# Designing a nanobody against an IS200-like transposase

The target was a transposase IS200-like domain-containing protein from the Terrabacteria group, possibly just one domain of it. The site was a largely hydrophobic helical face bordered by lysines and by loops carrying basic and aromatic side chains.

Target sequence: MARKARRVELEGVYHIRQFGSSSRKLFESKEDKFKFLELIKASKKKYGYKLYAYCLENDNAYHLVVYANGSDLSKIMKSLNIAYAMYIKSDQPIFKDRYKSVLIEDECVFERICEEIRCNKVNGSCFNSEIDICDHDNPFHAACKLCLKTTKEALERLEQIACAKSLKTHDLIKDKSLRNQLIVDFRKNSILSLKELGELFGGLSESSVCKILKLEK

Starting nanobody: EVQLVESGGGLVQPGGSLRLSCAASGSISSDDALAWYRQAPGKGRELVAGIIDDDDPIYADSVKGRFTISRDNAKNTLYLQMNSLRPEDTAVYYCAFLRDEDDDGYFYVYWGQGTLVTVSS

Here is the predicted structure of the unmutated complex.
Amino acid sequence: MARKARRVELEGVYHIRQFGSSSRKLFESKEDKFKFLELIKASKKKYGYKLYAYCLENDNAYHLVVYANGSDLSKIMKSLNIAYAMYIKSDQPIFKDRYKSVLIEDECVFERICEEIRCNKVNGSCFNSEIDICDHDNPFHAACKLCLKTTKEALERLEQIACAKSLKTHDLIKDKSLRNQLIVDFRKNSILSLKELGELFGGLSESSVCKILKLEK
Amino acid sequence: EVQLVESGGGLVQPGGSLRLSCAASGSISSDDALAWYRQAPGKGRELVAGIIDDDDPIYADSVKGRFTISRDNAKNTLYLQMNSLRPEDTAVYYCAFLRDEDDDGYFYVYWGQGTLVTVSS
């Protein structure tokens, strides 16, 4: 049976797990672990993604908590895994299967997963480097625009923005330039559908929202 | 199946240069990872340089600034330009292609037969 195509993952925060094969441990030395962390650091610079937690687990797996920040997560992971495979001179596959990714839905789950990873509560023990390669912002903080999940949250954010500009929400939406920029920003920082965005911004059709997104880039 | 043939090895004085070539019998894909490895007498095989997709080349610390990896897709050929050679660069040099044929995490490594580089006065 053909594998399902992996969804393109440009936004959201993901918990990633990659397991090594049965024929060879992913990390056979501390040097291997340091090399993998060096590759992550280079990958972060290349793709601009954010990393909030990591663990090199029991010498044969790794965990990452990642925000792709507009880059293709599957391309990031392919590049990282191939670069590590090139470092390892093995005539056998070094990974068990494709990496696993799970969307982290909210701040409570995010904090719990990161703590489990940082505190070695993922399957017993994790290797942590003395080198700080993690980002320290909170992607679910109110100041982080990544986290709009419902129309209610989006409306509350829109009301905050209007208040900051000394406007009513109705007046904000009437200014087509401001409205269109906010539609672009909310599309980037939410999982709302085009229909939901249209309803939020004054009852626009999906077609109108799509035009606005294309014209504003 | 890709077959790889290395050439360009030989005896060279310290401080000299060599250019290694690796001719592939099949097509080189932009999705292939391409690499040079080396194995010194009594030692394990180690990565020298690699090219992955659209990434900048990667190099072992011991060869940075002295070696340059490149490819010519029209000729299905991978190159290693080795400058400022040192006695510790003496090894059999292997061309390698790393390919995930099924996108399932299993990489196949296709090796050449090797070409000997000896750096000695």
């Amino acid at each position: 049976m053909a594998r399902k195509a992996r969804r393109v993952e440009l936004e959201g925060v993901y918990h990633i797990r990659q397991f090594g094969s049965s024929s060879r441990k992913l990390f056979e030395s501390k040097e291997d672990k340091f090399k993998f962390l060096e590759l992550i650091k280079a990958s972060k610079k290349k793709y601009g993604y954010k990393l909030y937690a990591y663990c090199l687990e029991n010498d044969n797996a790794y965990h990452l908590v990642v925000y792709a920040n507009g880059s293709d997560l599957s391309k990031i992971m392919k590049s990282l895994n191939i670069a590590y495979a090139m470092y390892i001179k093995s005539d056998q596959p070094i990974f068990k299967d494709r990496y696993k990714s799970v969307l982290i839905e909210d701040e409570c789950v995010f904090e719990r997963i990161c703590e489990e990873i940082r505190c070695n509560k993922v399957n017993g023990s994790c290797f942590n480097s003395e080198i700080d390669i993690c980002d320290h912002d909170n992607p679910f903080h109110a100041a982080c625009k990544l986290c709009l999940k419902t129309t209610k949250e989006a409306l509350e954010r829109l009301e905050q923005i209007a208040c900051a500009k000394s406007l009513k929400t109705h007046d904000l939406i009437k200014d087509k330039s401001l409205r269109n920029q906010l539609i672009v920003d909310f599309r980037k920082n939410s999982i709302l559908s085009l229909k939901e965005l249209g309803e939020l911004f004054g009852g626009l059709s999906e077609s109108s929202v799509c035009k606005i997104l294309k014209l504003e880039k | 199946e890709v077959q790889l043939v290395e050439s360009g090895g030989g005896l060279v004085q310290p401080g000299g240069s060599l250019r290694l070539s690796c001719a592939a019998s099949g097509s080189i894909s932009s999705d292939d990872a391409l690499a040079w490895y080396r194995q010194a007498p009594g030692k394990g095989r180690e990565l020298v340089a690699g090219i992955i997709d659209d990434d900048d080349p990667i190099y072992a610390d011991s060869v940075k600034g002295r070696f340059t990896i490149s490819r010519d897709n029209a000729k299905n050929t991978l190159y290693l330009q080795m400058n400022s050679l040192r006695p510790e660069d003496t090894a059999v040099y292997y061309c390698a292609f790393l390919r995930d044929e099924d996108d399932d995490g299993y990489f196949y490594v296709y090796w050449g037969q090797g070409t000997l580089v000896t750096v000695s006065s």

Numbering runs sequentially along each chain, not by an antibody scheme. All structures and changes in binding were computed, and none was checked by experiment.

In the starting model, binder A33, L47, I52, L98 and F107 covered a patch formed by target I82, A83, A85 and M86. Binder Y37 hydrogen-bonded to the backbone of target M86, and binder D55 formed a salt bridge with target K46.

## The helical face around target I82 and M86

I52V/L98V was predicted to bind far worse than the starting design. In CDR2, I52 had rested against target I82, A83 and M86, while L98 in CDR3 also met M86. The mutant could not be placed reliably on the target, perhaps because shorter side chains left this patch poorly covered.

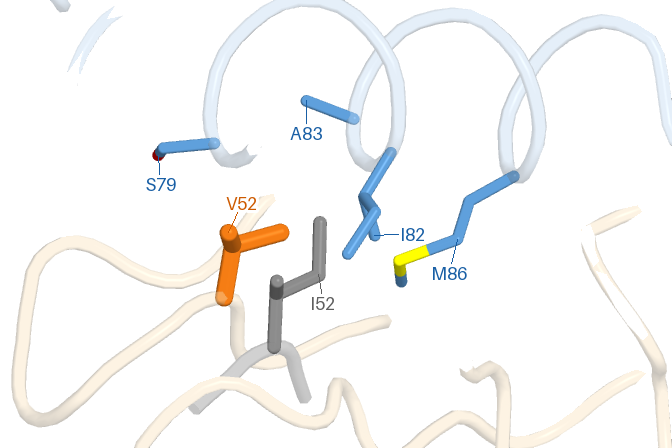
I52V beside target S79, I82, A83 and M86, with the old side chain in gray, the new one in orange and target residues in blue. In every panel, a dashed line is a polar contact in that particular model; the text follows the consensus of the predictions, so the two can differ.

With D103E/F107L, predicted affinity decreased sharply. Binder D103 had no stable partner at this stage, whereas the F107 ring had lain against target I82, A85 and F95. Losing the ring might have mattered, but no dependable complex emerged, and the two mutations could not be separated.

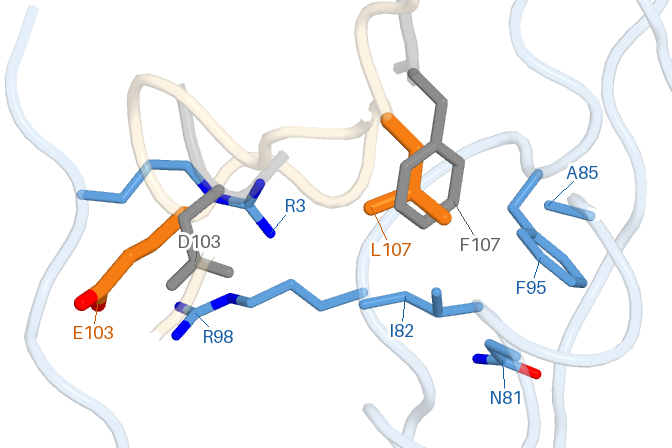
F107L and D103E with target R3, N81, I82, A85, F95 and R98.

I52V/L98D was predicted to weaken binding greatly. It again shortened binder I52, and it put a carboxylate where leucine had met target M86. Burying an unpaired charge is generally costly, although the mutant's placement was too uncertain to show whether that happened.

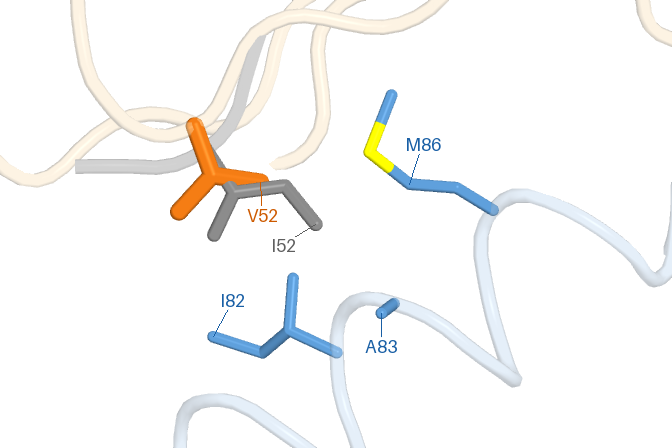
I52V laid onto the earlier design's pose, with target I82, A83 and M86.

The modelled interaction also became much weaker with I52G/G105L. Glycine removed the binder side chain that had covered target I82, A83 and M86, while leucine added bulk at a CDR3 position with no lasting contact. No reliable binding arrangement was found, and the starting design remained the running best.

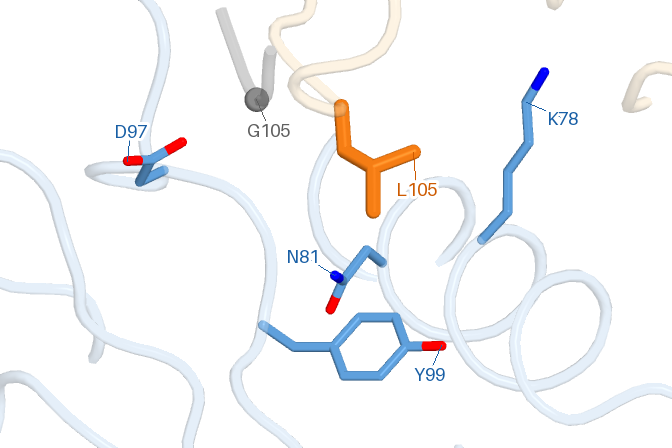
G105L with target K78, N81, D97 and Y99.

D56I/F107L was predicted to bind better and became the running best. Binder D56 had lacked a stable contact, but I56 reached target A83, plausibly extending the hydrophobic interface. L107 kept target A85 and exchanged I82 and F95 for M86. The nanobody shifted, bringing its D31 against target K78 and its I58 against target Y87. The phenylalanine was therefore dispensable in this setting.

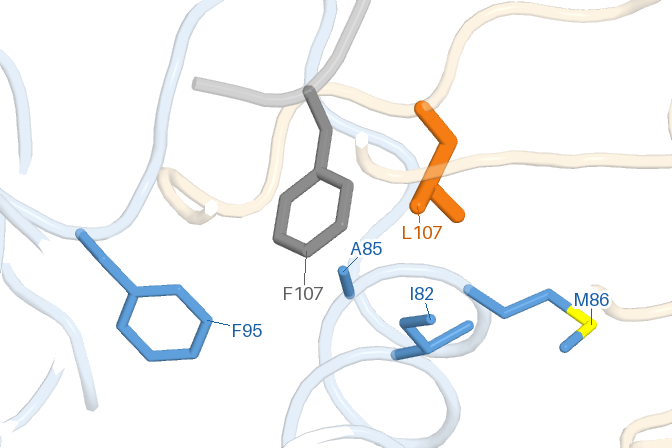
F107L with target I82, A85, M86 and F95.

## CDR3 and the target loop around F95

L98Y/D103N/G105S/L107V decreased predicted affinity and was not kept. As the binder moved, Y98 met target A85 and M86, V107 met target I82, A85 and F95, and S105 hydrogen-bonded to the backbone of target Y99. However, binder D103 had by now formed a salt bridge with target K78, which neutral N103 only grazed. That loss may have offset the gains, though binder D31 took up a bridge to the same lysine.

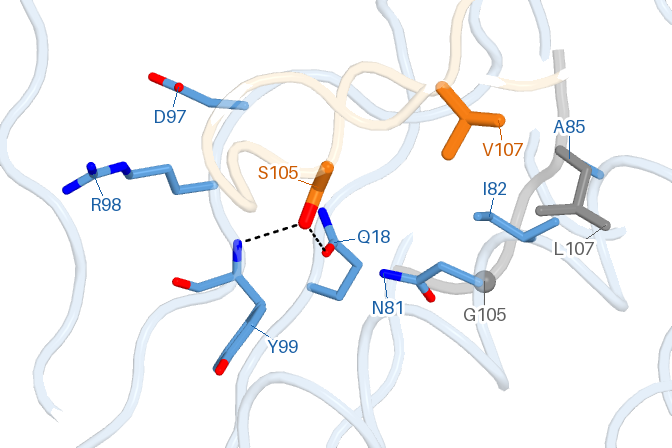
L107V and G105S, with the old binder laid onto the new pose, near target I82, A85, R98 and Y99.

D103Y/G105T was predicted to bind far worse. It removed the charge paired with target K78 and replaced a glycine that had skimmed target A85, I94 and F95. A branched threonine may have fitted this loop poorly, but there was no trustworthy model of the new contacts.

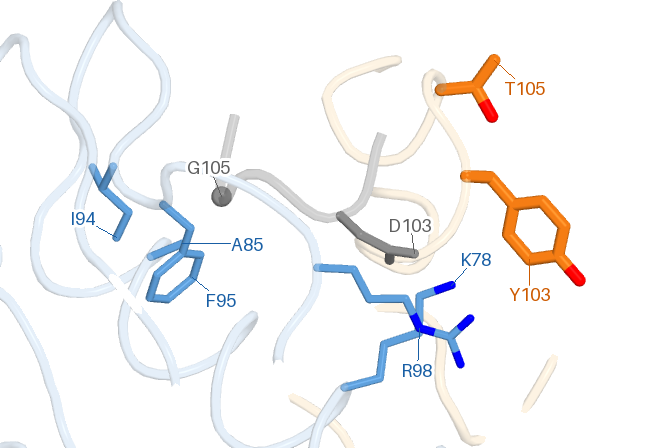
D103Y and G105T laid onto the earlier design's pose, with target K78, A85, I94, F95 and R98.

For D102E/G105T, predicted affinity again decreased steeply, and the binder's position was unresolved. Binder D102 had made no persistent contact, and glutamate preserved its charge. Suspicion thus fell on G105T in this version of CDR3, although it was never tested alone.

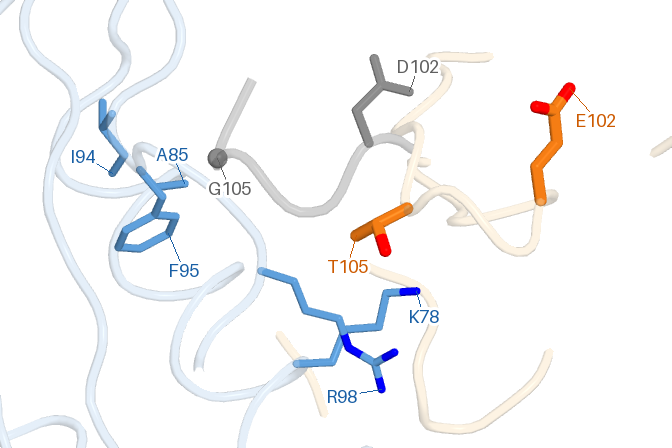
G105T and D102E laid onto the earlier design's pose, with target K78, A85, I94, F95 and R98.

L34V/D100A/D104G/G105T was predicted to strengthen binding and became the running best. In a shifted complex, binder T105 lay against target F95 and D97. Binder D104 had hydrogen-bonded through its backbone to target I94 and F95, whereas G104 made only light contacts, and its flexibility may have accommodated the threonine. Binder A100 kept the contact with target I82 without placing a charge beside it, V34 brushed target M86, and D32 gained a salt bridge to target K78.

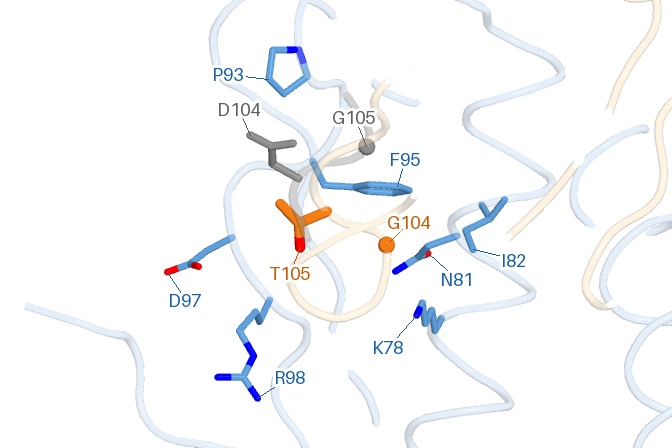
G105T and D104G with target K78, N81, I82, P93, F95 and D97.

## CDR2 and the rim around target K46

A33N/I52L made the modelled interaction weaker. Binder A33 had sat against target M86, which the polar N33 scarcely reached. L52 retained target A83 and M86 but traded I82 for S79, and the bridge from binder D32 to target K78 disappeared. Poorer coverage of the hydrophobic patch was a plausible cause.

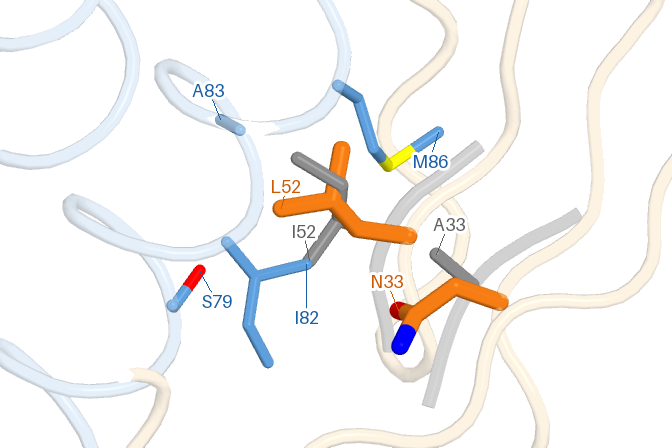
I52L and A33N with target S79, I82, A83 and M86.

I52W/D53L was predicted to bind worse. Tryptophan extended to target L39 and S43 but gave up I82. Binder L53 settled against target S43, K46, Y47 and S79, where aspartate had made only glancing contact, and target K78 switched from binder D32 to D31. Broader contact at the rim apparently did not compensate for the changes at the centre.

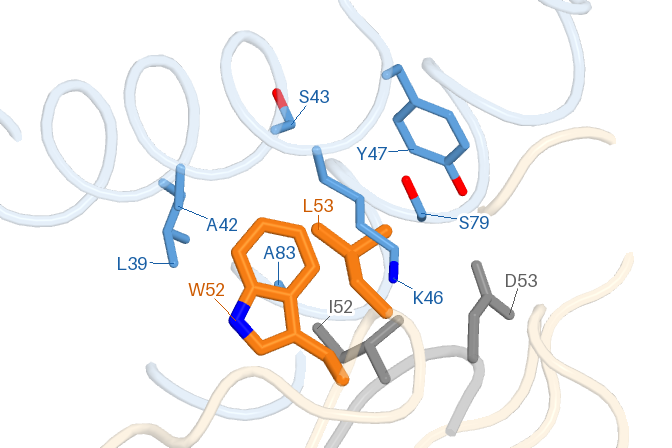
I52W and D53L with target L39, S43, K46, Y47, S79 and A83.

Predicted affinity decreased greatly with D55Q/D103V. Binder D55 had formed a salt bridge with target K46, and D103 now had bridges to target R6 and R98. Q55 found no stable partner, and V103 merely brushed target R98. Losing charge pairing on both sides of the site probably contributed.

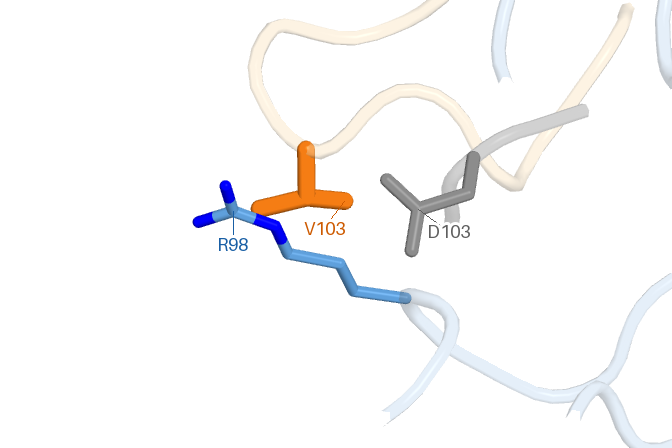
D103V beside target R98, with the old binder laid onto the new pose.

I52L/D53S/D55E/D103N was also predicted to weaken binding severely. Binder L52 kept target I82 this time, and S53, like the aspartate before it, made little contact. E55 lost target K46 despite retaining its charge, suggesting that side-chain length mattered. Binder N103 rested on target K78 without the arginine bridges. The running best was unchanged.

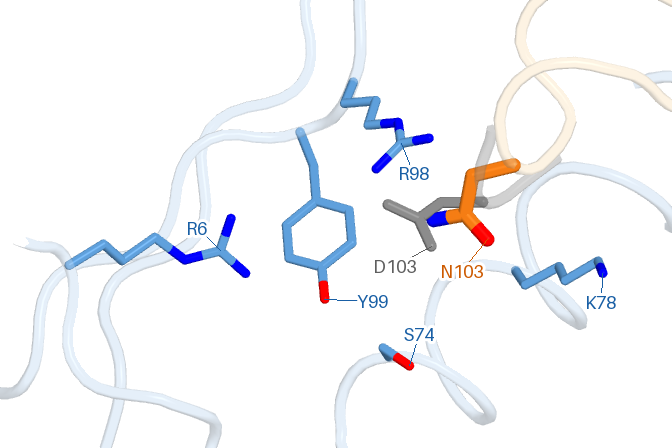
D103N with target R6, S74, K78, R98 and Y99.

## CDR3 and the basic patch around target R6 and R98

D103N/L107F made the modelled interaction far weaker. Restoring phenylalanine added target N81 and F95 to leucine's contacts with I82 and A85. Yet the binder shifted, N103 held neither target R6 nor R98, and binder D32 lost its bridge to target K78. The extra aromatic contact seemed insufficient to make up for these losses.

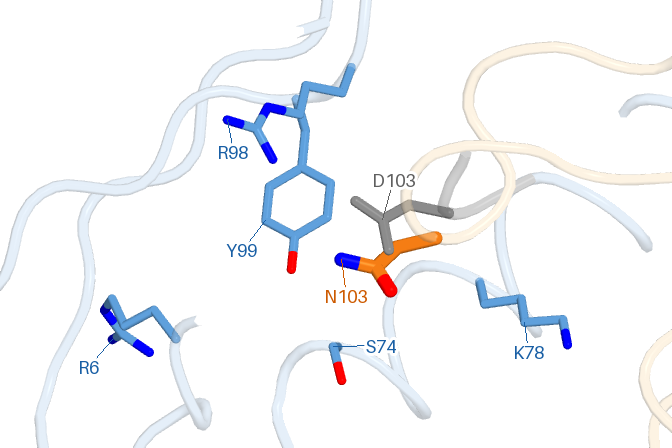
D103N near target R6, S74, K78, R98 and Y99.

With D103Y/V109Y, predicted affinity increased, giving a new running best. Binder Y103 surrendered aspartate's salt bridges but nestled among target R6, S74, K78, R98 and Y99 and hydrogen-bonded to the R6 backbone. Binder D102 picked up the bridge to target R98, and Y109 reached target K89, where valine had made no lasting contact. Aromatic rings suit the long side chains of lysine and arginine, so either tyrosine could have helped. D103Y had earlier accompanied a large predicted loss, but in a different CDR3.

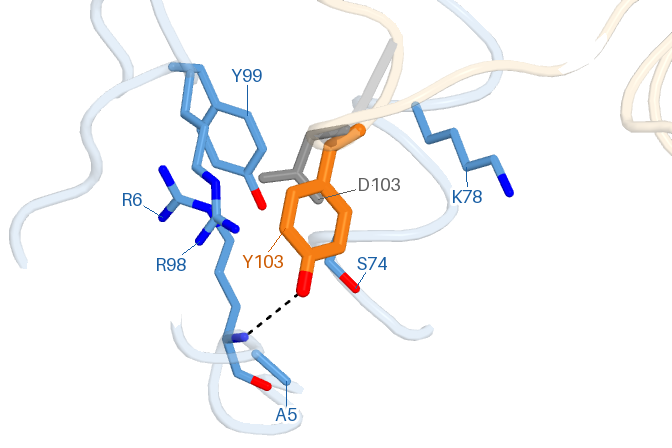
D103Y with target A5, R6, S74, K78, R98 and Y99.

I52P/Y59H/D102V/Y103F was predicted to bind much worse and was dropped. Binder P52 retained isoleucine's partners, and H59 grazed target K35 as tyrosine had. V102, however, lost the salt bridges to target R3 and R98. F103, lacking the hydroxyl, lost the hydrogen bond to target R6 and kept only R98. These CDR3 losses offered the likeliest explanation, though no mutation was isolated.

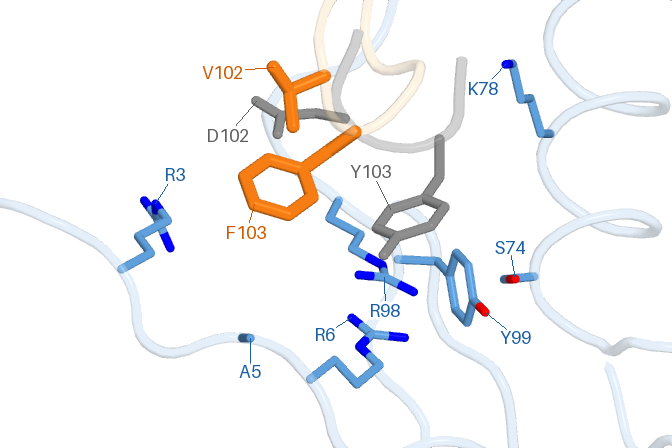
Y103F and D102V with target R3, R6, S74, K78, R98 and Y99.

## The whole interface

The best design overall carried L34V/D56I/D100A/D103Y/D104G/G105T/F107L/V109Y. It was predicted to bind far better than the start, with a confidently modelled interface.

Final sequence: EVQLVESGGGLVQPGGSLRLSCAASGSISSDDAVAWYRQAPGKGRELVAGIIDDDIPIYADSVKGRFTISRDNAKNTLYLQMNSLRPEDTAVYYCAFLRAEDYGTYLYYYWGQGTLVTVSS

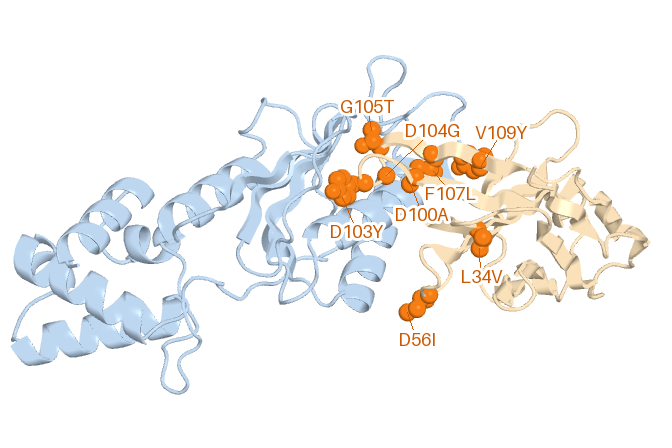
The final complex, with the target in pale blue, the binder in pale orange and side chains that differ from the start as orange spheres.

The predictions favored a hydrophobic cover over target I82, A83, A85 and M86, supplied by binder L47, I52, L98, A100 and L107, with Y37 bonding to the target backbone. Around it they favored acidic side chains: binder D32 facing target K78, D55 facing target K46, and D102 facing target R3 and R98. The preferred CDR3 placed Y103 in the basic patch, Y109 against target K89, and T105, next to a flexible G104, against target F95 and D97.

The predictions argued against replacing binder I52, L98 or D55, putting asparagine or valine at 103, or introducing T105 while D104 remained. Every mutant with such a change fared worse, but each carried other mutations too, so these preferences were inferred from combinations.